# Designing a minibinder against YnaB

The target is the uncharacterized protein YnaB from Bacillus subtilis.

Target sequence: MEDATFHFKDPASPQEISDIEQKLGVTFPNDYKEFLLQHNGMEMFDGIEILSLEGIIEYNEVQDFPEGYVLIGYHFDGRYVIDTNKSKNGLGYMLYLDSIDDIEDAINLDSNFEIWFDMLVSLNGTKYWEVNPNLQEYYKLVSE

Starting binder sequence: SNAGKSPIQQTLDDFRKIFDLFARLSKGFSPEQKRELNERVNQFVKENPEIFGSDDPEIRRSGLTEAITNIAAQL

Every structure and binding outcome here is a computed prediction, and nothing has been measured.

## 1. Gln9His

The binder's Gln9, in helix 1, only grazes the target's Gln38. What does Gln9His do?

Prediction: The design ranks about the same, so the starting sequence stays. Histidine makes equally little contact with Gln38, which suggests a peripheral position.

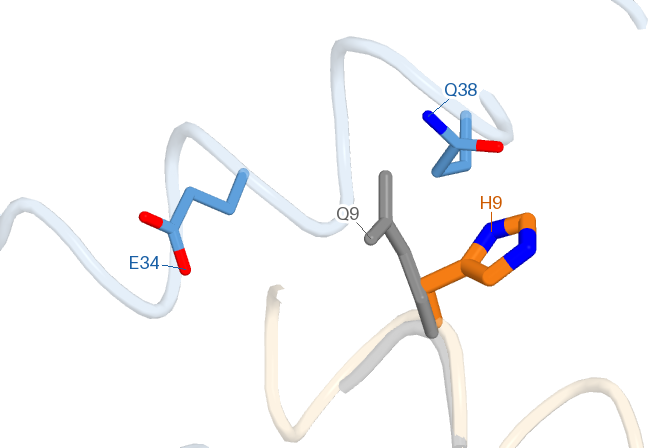
Gln9His with Glu34 and Gln38, showing the old side chain in gray, the new one in orange and target residues in blue. Only one of the repeated predictions is pictured each time, with dashes for its possible hydrogen bonds; a bond that most other predictions lack is treated as absent in the text.

## 2. Phe22Tyr

Phe22, in binder helix 1, has no stable partner on the target. Does adding a hydroxyl through Phe22Tyr matter?

Prediction: The modelled interface improves slightly, making this the best design so far. Tyrosine rests against the target's Phe6 and hydrogen-bonds to its Asn124, so the hydroxyl probably anchors the ring.

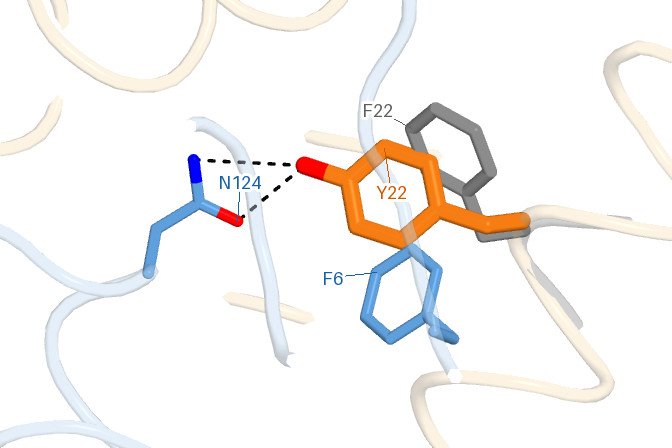
Phe22Tyr with the target's Phe6 and Asn124.

## 3. Ile8Asn/Asn38Tyr/Val41His

In binder helix 1, Ile8 contacts target residues including Phe35 and Phe113. In helix 2, Asn38 hydrogen-bonds to the target's Asn124, which Val41 also touches. How does Ile8Asn/Asn38Tyr/Val41His fare?

Prediction: It ranks far worse and is dropped. The binder cannot be placed reliably. A polar residue facing aromatic rings, or crowding around Asn124, could be responsible.

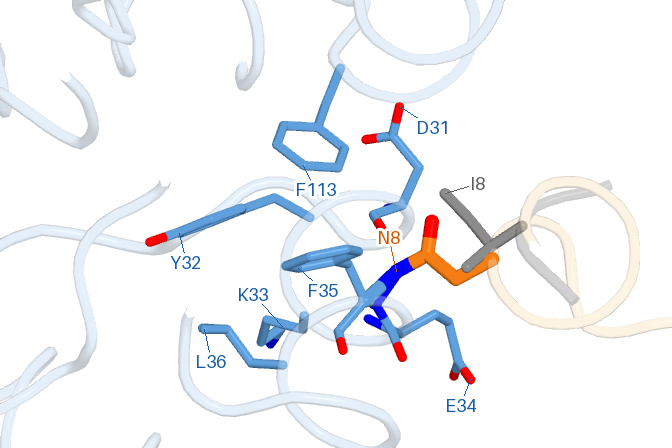
Ile8Asn with target residues including Glu34, Phe35 and Phe113.

## 4. Gly53Ala

Gly53, in binder helix 3, skims the target's Asn132 and Leu135. What follows from Gly53Ala?

Prediction: Predicted binding is essentially unchanged, and glycine stays. Alanine reaches Leu135, but the added contact may be too small to matter.

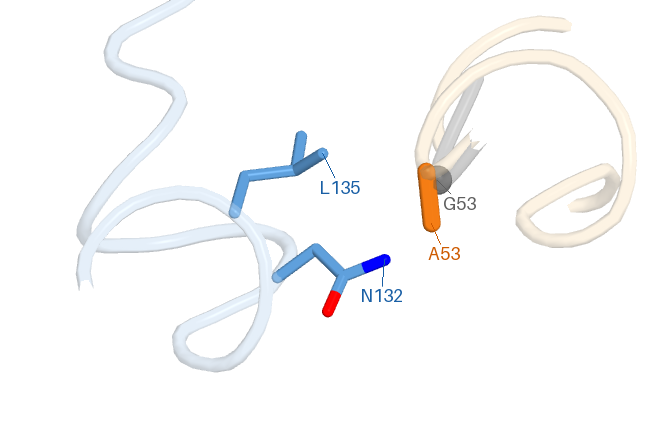
Gly53Ala with the target's Asn132 and Leu135.

## 5. Pro31Arg

Pro31, in binder helix 2, lightly brushes the target's Asp3. How does Pro31Arg compare?

Prediction: The ranking hardly moves, so proline remains. Despite its opposite charge, arginine forms no lasting contact with Asp3 or any other target residue.

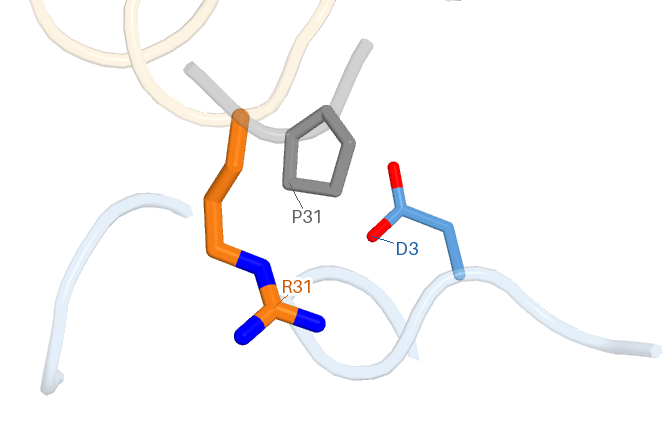
Pro31Arg with the target's Asp3.

## 6. Ile8Arg/Leu12Val/Arg35His

The binder's Ile8 and Leu12 together cover a target patch that includes Phe35, Phe113 and Phe117, while Arg35 in helix 2 has no consistent partner. What happens with Ile8Arg/Leu12Val/Arg35His?

Prediction: Predicted binding is greatly reduced, and the set is discarded. No dependable bound arrangement emerges. Added charge and a shorter side chain plausibly disrupt the hydrophobic contact, though no single substitution can be blamed.

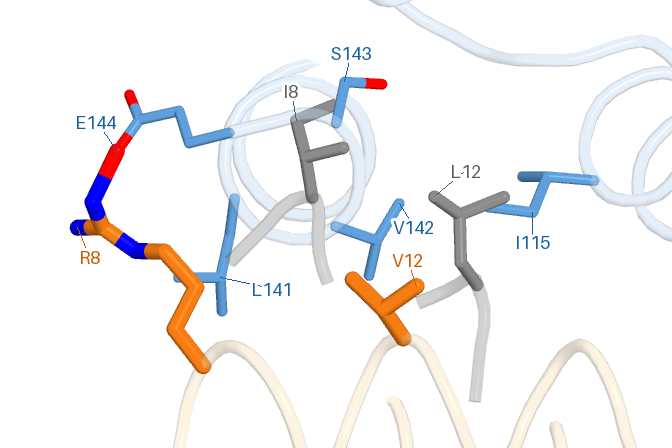
Ile8Arg/Leu12Val, with the binders overlaid, and the target's Ile115 and Leu141 to Glu144.

## 7. Phe15Leu

Phe15, midway along binder helix 1, sits among the target's Phe6, Phe8, Met42, Met44, Phe45 and Val121. What is the effect of Phe15Leu?

Prediction: The design ranks far better and becomes the best design so far. Leucine keeps those neighbours and adds the target's Phe117, while the binder's Ile18 now meets Phe45 and Val121. The smaller, branched side chain probably lets the helix fit this hydrophobic pocket more closely.

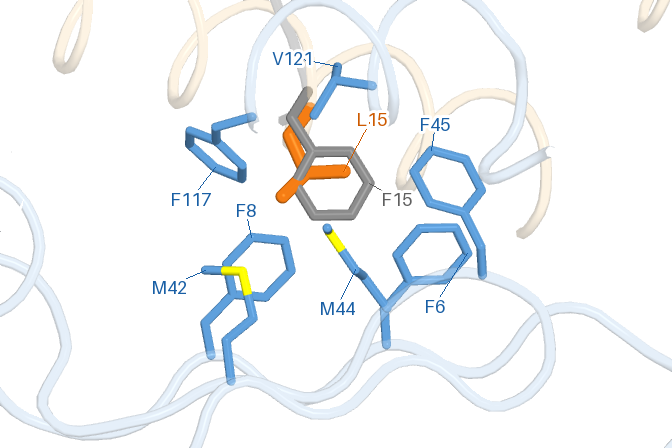
Phe15Leu with the target's Phe6, Phe8, Met42, Met44, Phe45, Phe117 and Val121.

## 8. Asp55Pro

Asp55, in a binder loop, scarcely reaches the target's Tyr138. Does Asp55Pro make a difference?

Prediction: The design ranks about level and is not kept. Proline may stiffen the loop, but its contact with Tyr138 is just as faint.

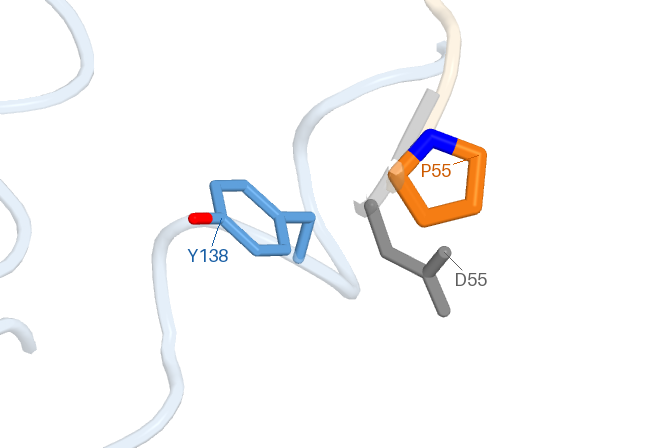
Asp55Pro with the target's Tyr138.

## 9. Arg16Tyr/Phe19Ser/Asp55Pro

In binder helix 1, Arg16 touches the target's Phe8, and Phe19 touches its Phe6 and Phe8. The loop's Asp55 still grazes target Tyr138. What does Arg16Tyr/Phe19Ser/Asp55Pro do?

Prediction: Predicted binding is slightly improved, and all three substitutions are carried forward. Tyr16 lies against the target's Phe8 and His39, hydrogen-bonding to the latter. Ser19 retains both aromatic neighbours, and Pro55 settles against Tyr138. Since Asp55Pro alone is neutral, the gain probably involves position 16 or 19, whose effects cannot be separated.

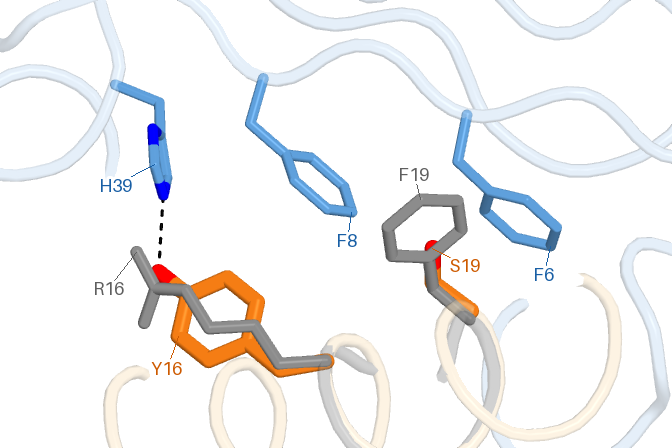
Arg16Tyr/Phe19Ser with the target's Phe6, Phe8 and His39.

## 10. Pro7Arg/Glu39Asp/Glu50Lys

The binder's Pro7 (helix 1) touches target Glu114, its Glu39 (helix 2) lies near the similarly charged target Glu2, and its Glu50 (helix 3) lacks a regular partner. How does Pro7Arg/Glu39Asp/Glu50Lys rank?

Prediction: It ranks about the same and is set aside. Arg7 adds a salt bridge to target Asp118, Asp39 meets target Met1, and Lys50 stays free. These contacts do not explain the lack of gain.

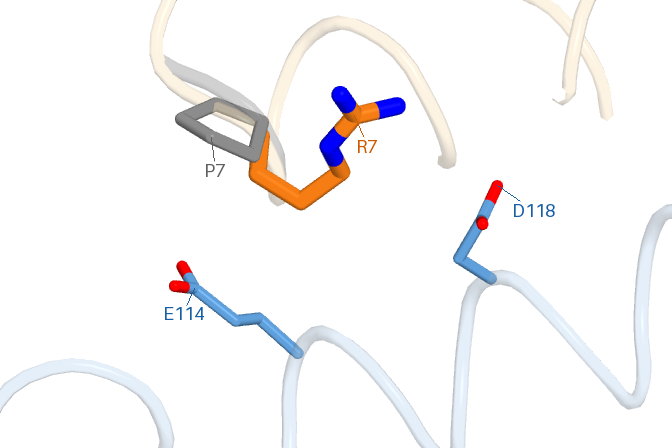
Pro7Arg with the target's Glu114 and Asp118.

## 11. Ser6Met/Pro7Tyr/Arg35Met

Just before binder helix 1, Ser6 hydrogen-bonds to target Glu34. Pro7 touches target Glu114, and Arg35 now forms a salt bridge with target Glu2. What comes of Ser6Met/Pro7Tyr/Arg35Met?

Prediction: Predicted binding is about unchanged, and none is kept. Neither methionine holds a contact, while Tyr7 adds a hydrogen bond to target Asp118. Either the lost polar links contribute little, or the changes offset one another.

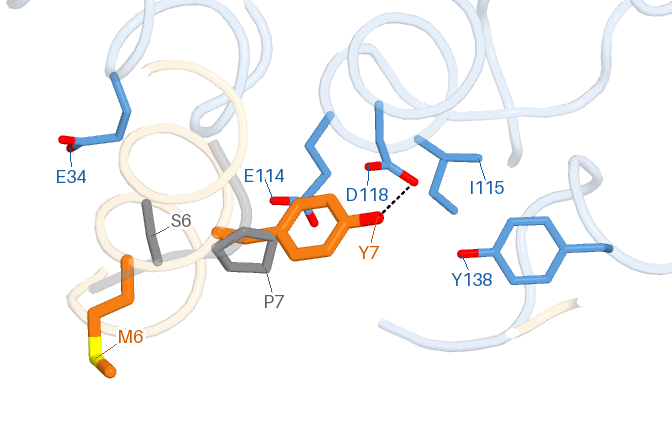
Ser6Met/Pro7Tyr with target residues including Glu34, Glu114 and Asp118.

## 12. Glu39His

The binder's Glu39 remains close to the target's acidic Glu2. What does Glu39His change?

Prediction: The ranking holds steady, and glutamate stays. Histidine touches target Met1 and removes the pairing of like charges, suggesting that this repulsion costs little.

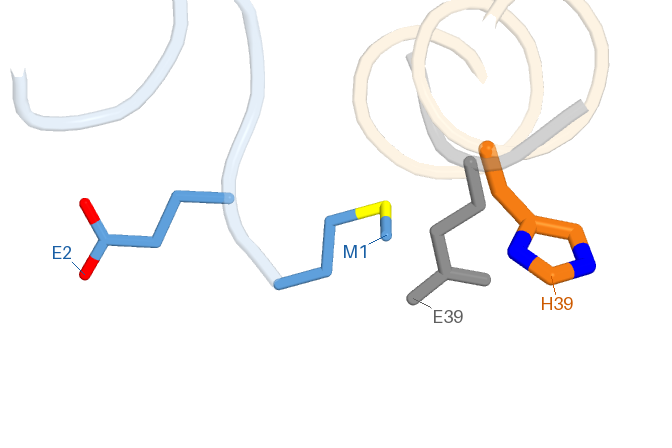
Glu39His with the target's Met1 and Glu2.

## 13. Pro7Ser/Leu15Trp/Asn42Lys

The binder's Pro7 touches target Glu114, and Leu15 fills the hydrophobic pocket. In helix 2, Asn42 hydrogen-bonds to the target's Asn124 and touches its Thr126. How does Pro7Ser/Leu15Trp/Asn42Lys fare?

Prediction: The modelled interface deteriorates, so the set is dropped. Ser7 keeps the Glu114 contact, but Trp15 loses the target's Phe6 and Phe117, and Lys42 loses the hydrogen bond. The binder's Ile18 and Ser19 also lose contacts. Tryptophan may be too bulky, although the missing bond could matter too.

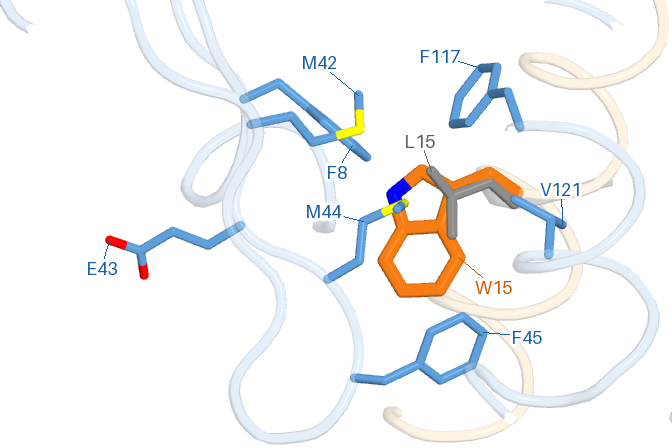
Leu15Trp with target residues including Phe8, Met42, Met44, Phe45 and Val121.

## 14. Ile8Phe

The binder's Ile8 lies against the target's Glu34, Phe35, Phe113 and Glu114. What happens with Ile8Phe?

Prediction: Predicted binding stays much the same, and isoleucine is retained. The ring also reaches target Phe117, but the binder's Ser6, Pro7 and Leu12 give up contacts, perhaps cancelling any benefit.

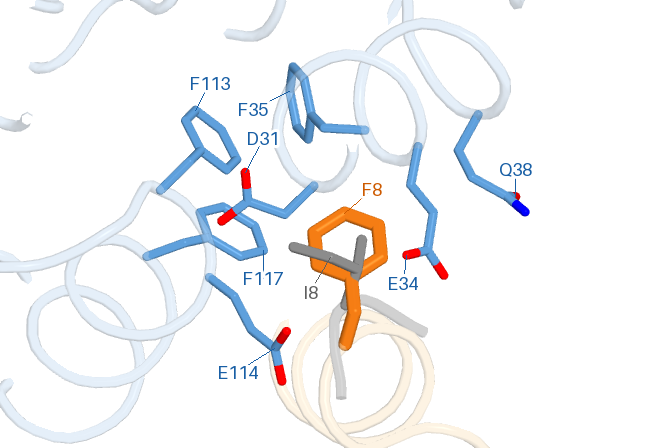
Ile8Phe with target residues including Phe35, Phe113 and Phe117.

## 15. Arg60Tyr

Arg60, in binder helix 4, forms a salt bridge with the target's Asp118, hydrogen-bonds to its Ser122 and touches its Leu123. What is the effect of Arg60Tyr?

Prediction: The substitution is predicted to impair binding, so arginine stays. Tyrosine touches Ser122 and hydrogen-bonds to target Tyr138, which apparently does not replace arginine's charge pairing and other contacts.

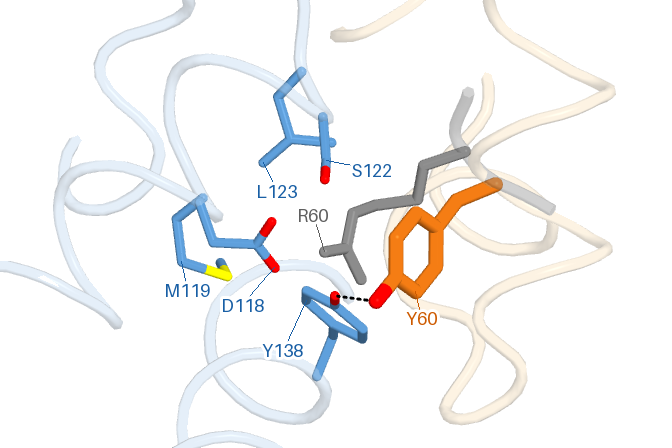
Arg60Tyr with the target's Asp118, Met119, Ser122, Leu123 and Tyr138.

## 16. Gln9Glu

The binder's Gln9 has only glancing contact with the target's Glu34 and Gln38. Does Gln9Glu shift the ranking?

Prediction: There is no appreciable shift, and glutamine remains. The new negative charge sits near Glu34, where water at the interface edge may screen the repulsion.

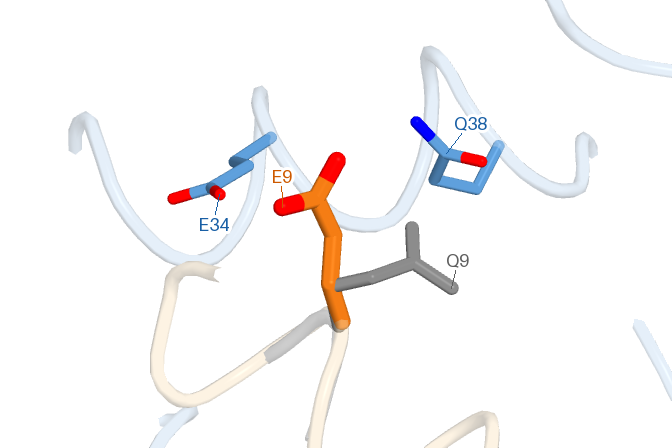
Gln9Glu with the target's Glu34 and Gln38.

## 17. Gln9Ser/Asn38Leu/Gly53Met

The binder's Gln9 and Gly53 only skim the target, whereas Asn38 touches target Asp3 and hydrogen-bonds to the target's Asn124 and Glu2 backbone. How does Gln9Ser/Asn38Leu/Gly53Met compare?

Prediction: It ranks alongside the best design so far and is not adopted. Ser9 hydrogen-bonds to target Gln38, Leu38 meets target Thr5, Phe45 and Asp46, and Met53 reaches target Asn132. These contacts may compensate for the lost bonds.

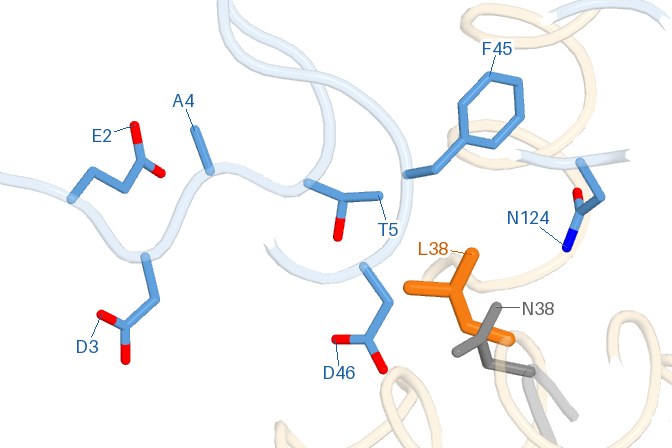
Asn38Leu with target residues including Glu2, Thr5, Phe45, Asp46 and Asn124.

## What does this target want from a binder?

The best design overall carries Phe15Leu/Arg16Tyr/Phe19Ser/Phe22Tyr/Asp55Pro. It ranks far better than the start, and its interface is predicted with confidence.

Final binder sequence: SNAGKSPIQQTLDDLYKISDLYARLSKGFSPEQKRELNERVNQFVKENPEIFGSPDPEIRRSGLTEAITNIAAQL

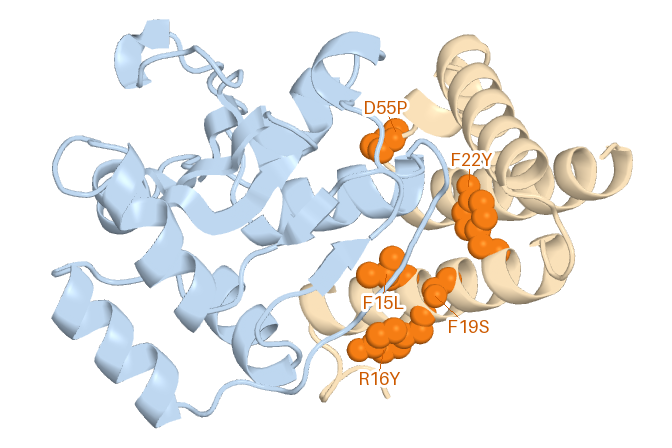
The final complex, with the target in pale blue, the binder in pale orange and side chains that differ from the start as orange spheres.

The predictions favor a hydrophobic face on binder helix 1, with positions 8, 12 and 15 against the target's phenylalanine-rich surface. Leucine in place of phenylalanine at 15 gives the largest gain, while position 8 accepts isoleucine or phenylalanine.

Around that core, they favor side chains that make polar links: Tyr22 and Asn42 to target Asn124, Arg60 to target Asp118 and Ser122, and Tyr16 to target His39. Of these, only Tyr22 and Arg60 are supported by single substitutions. The changes tried at binder positions 9, 31, 39 and 53 make little difference.

The predictions argue against trading Arg60 for tyrosine. More tentatively, because the evidence comes from combined substitutions, they disfavor polar or charged residues at 8, a shorter side chain at 12 and tryptophan at 15.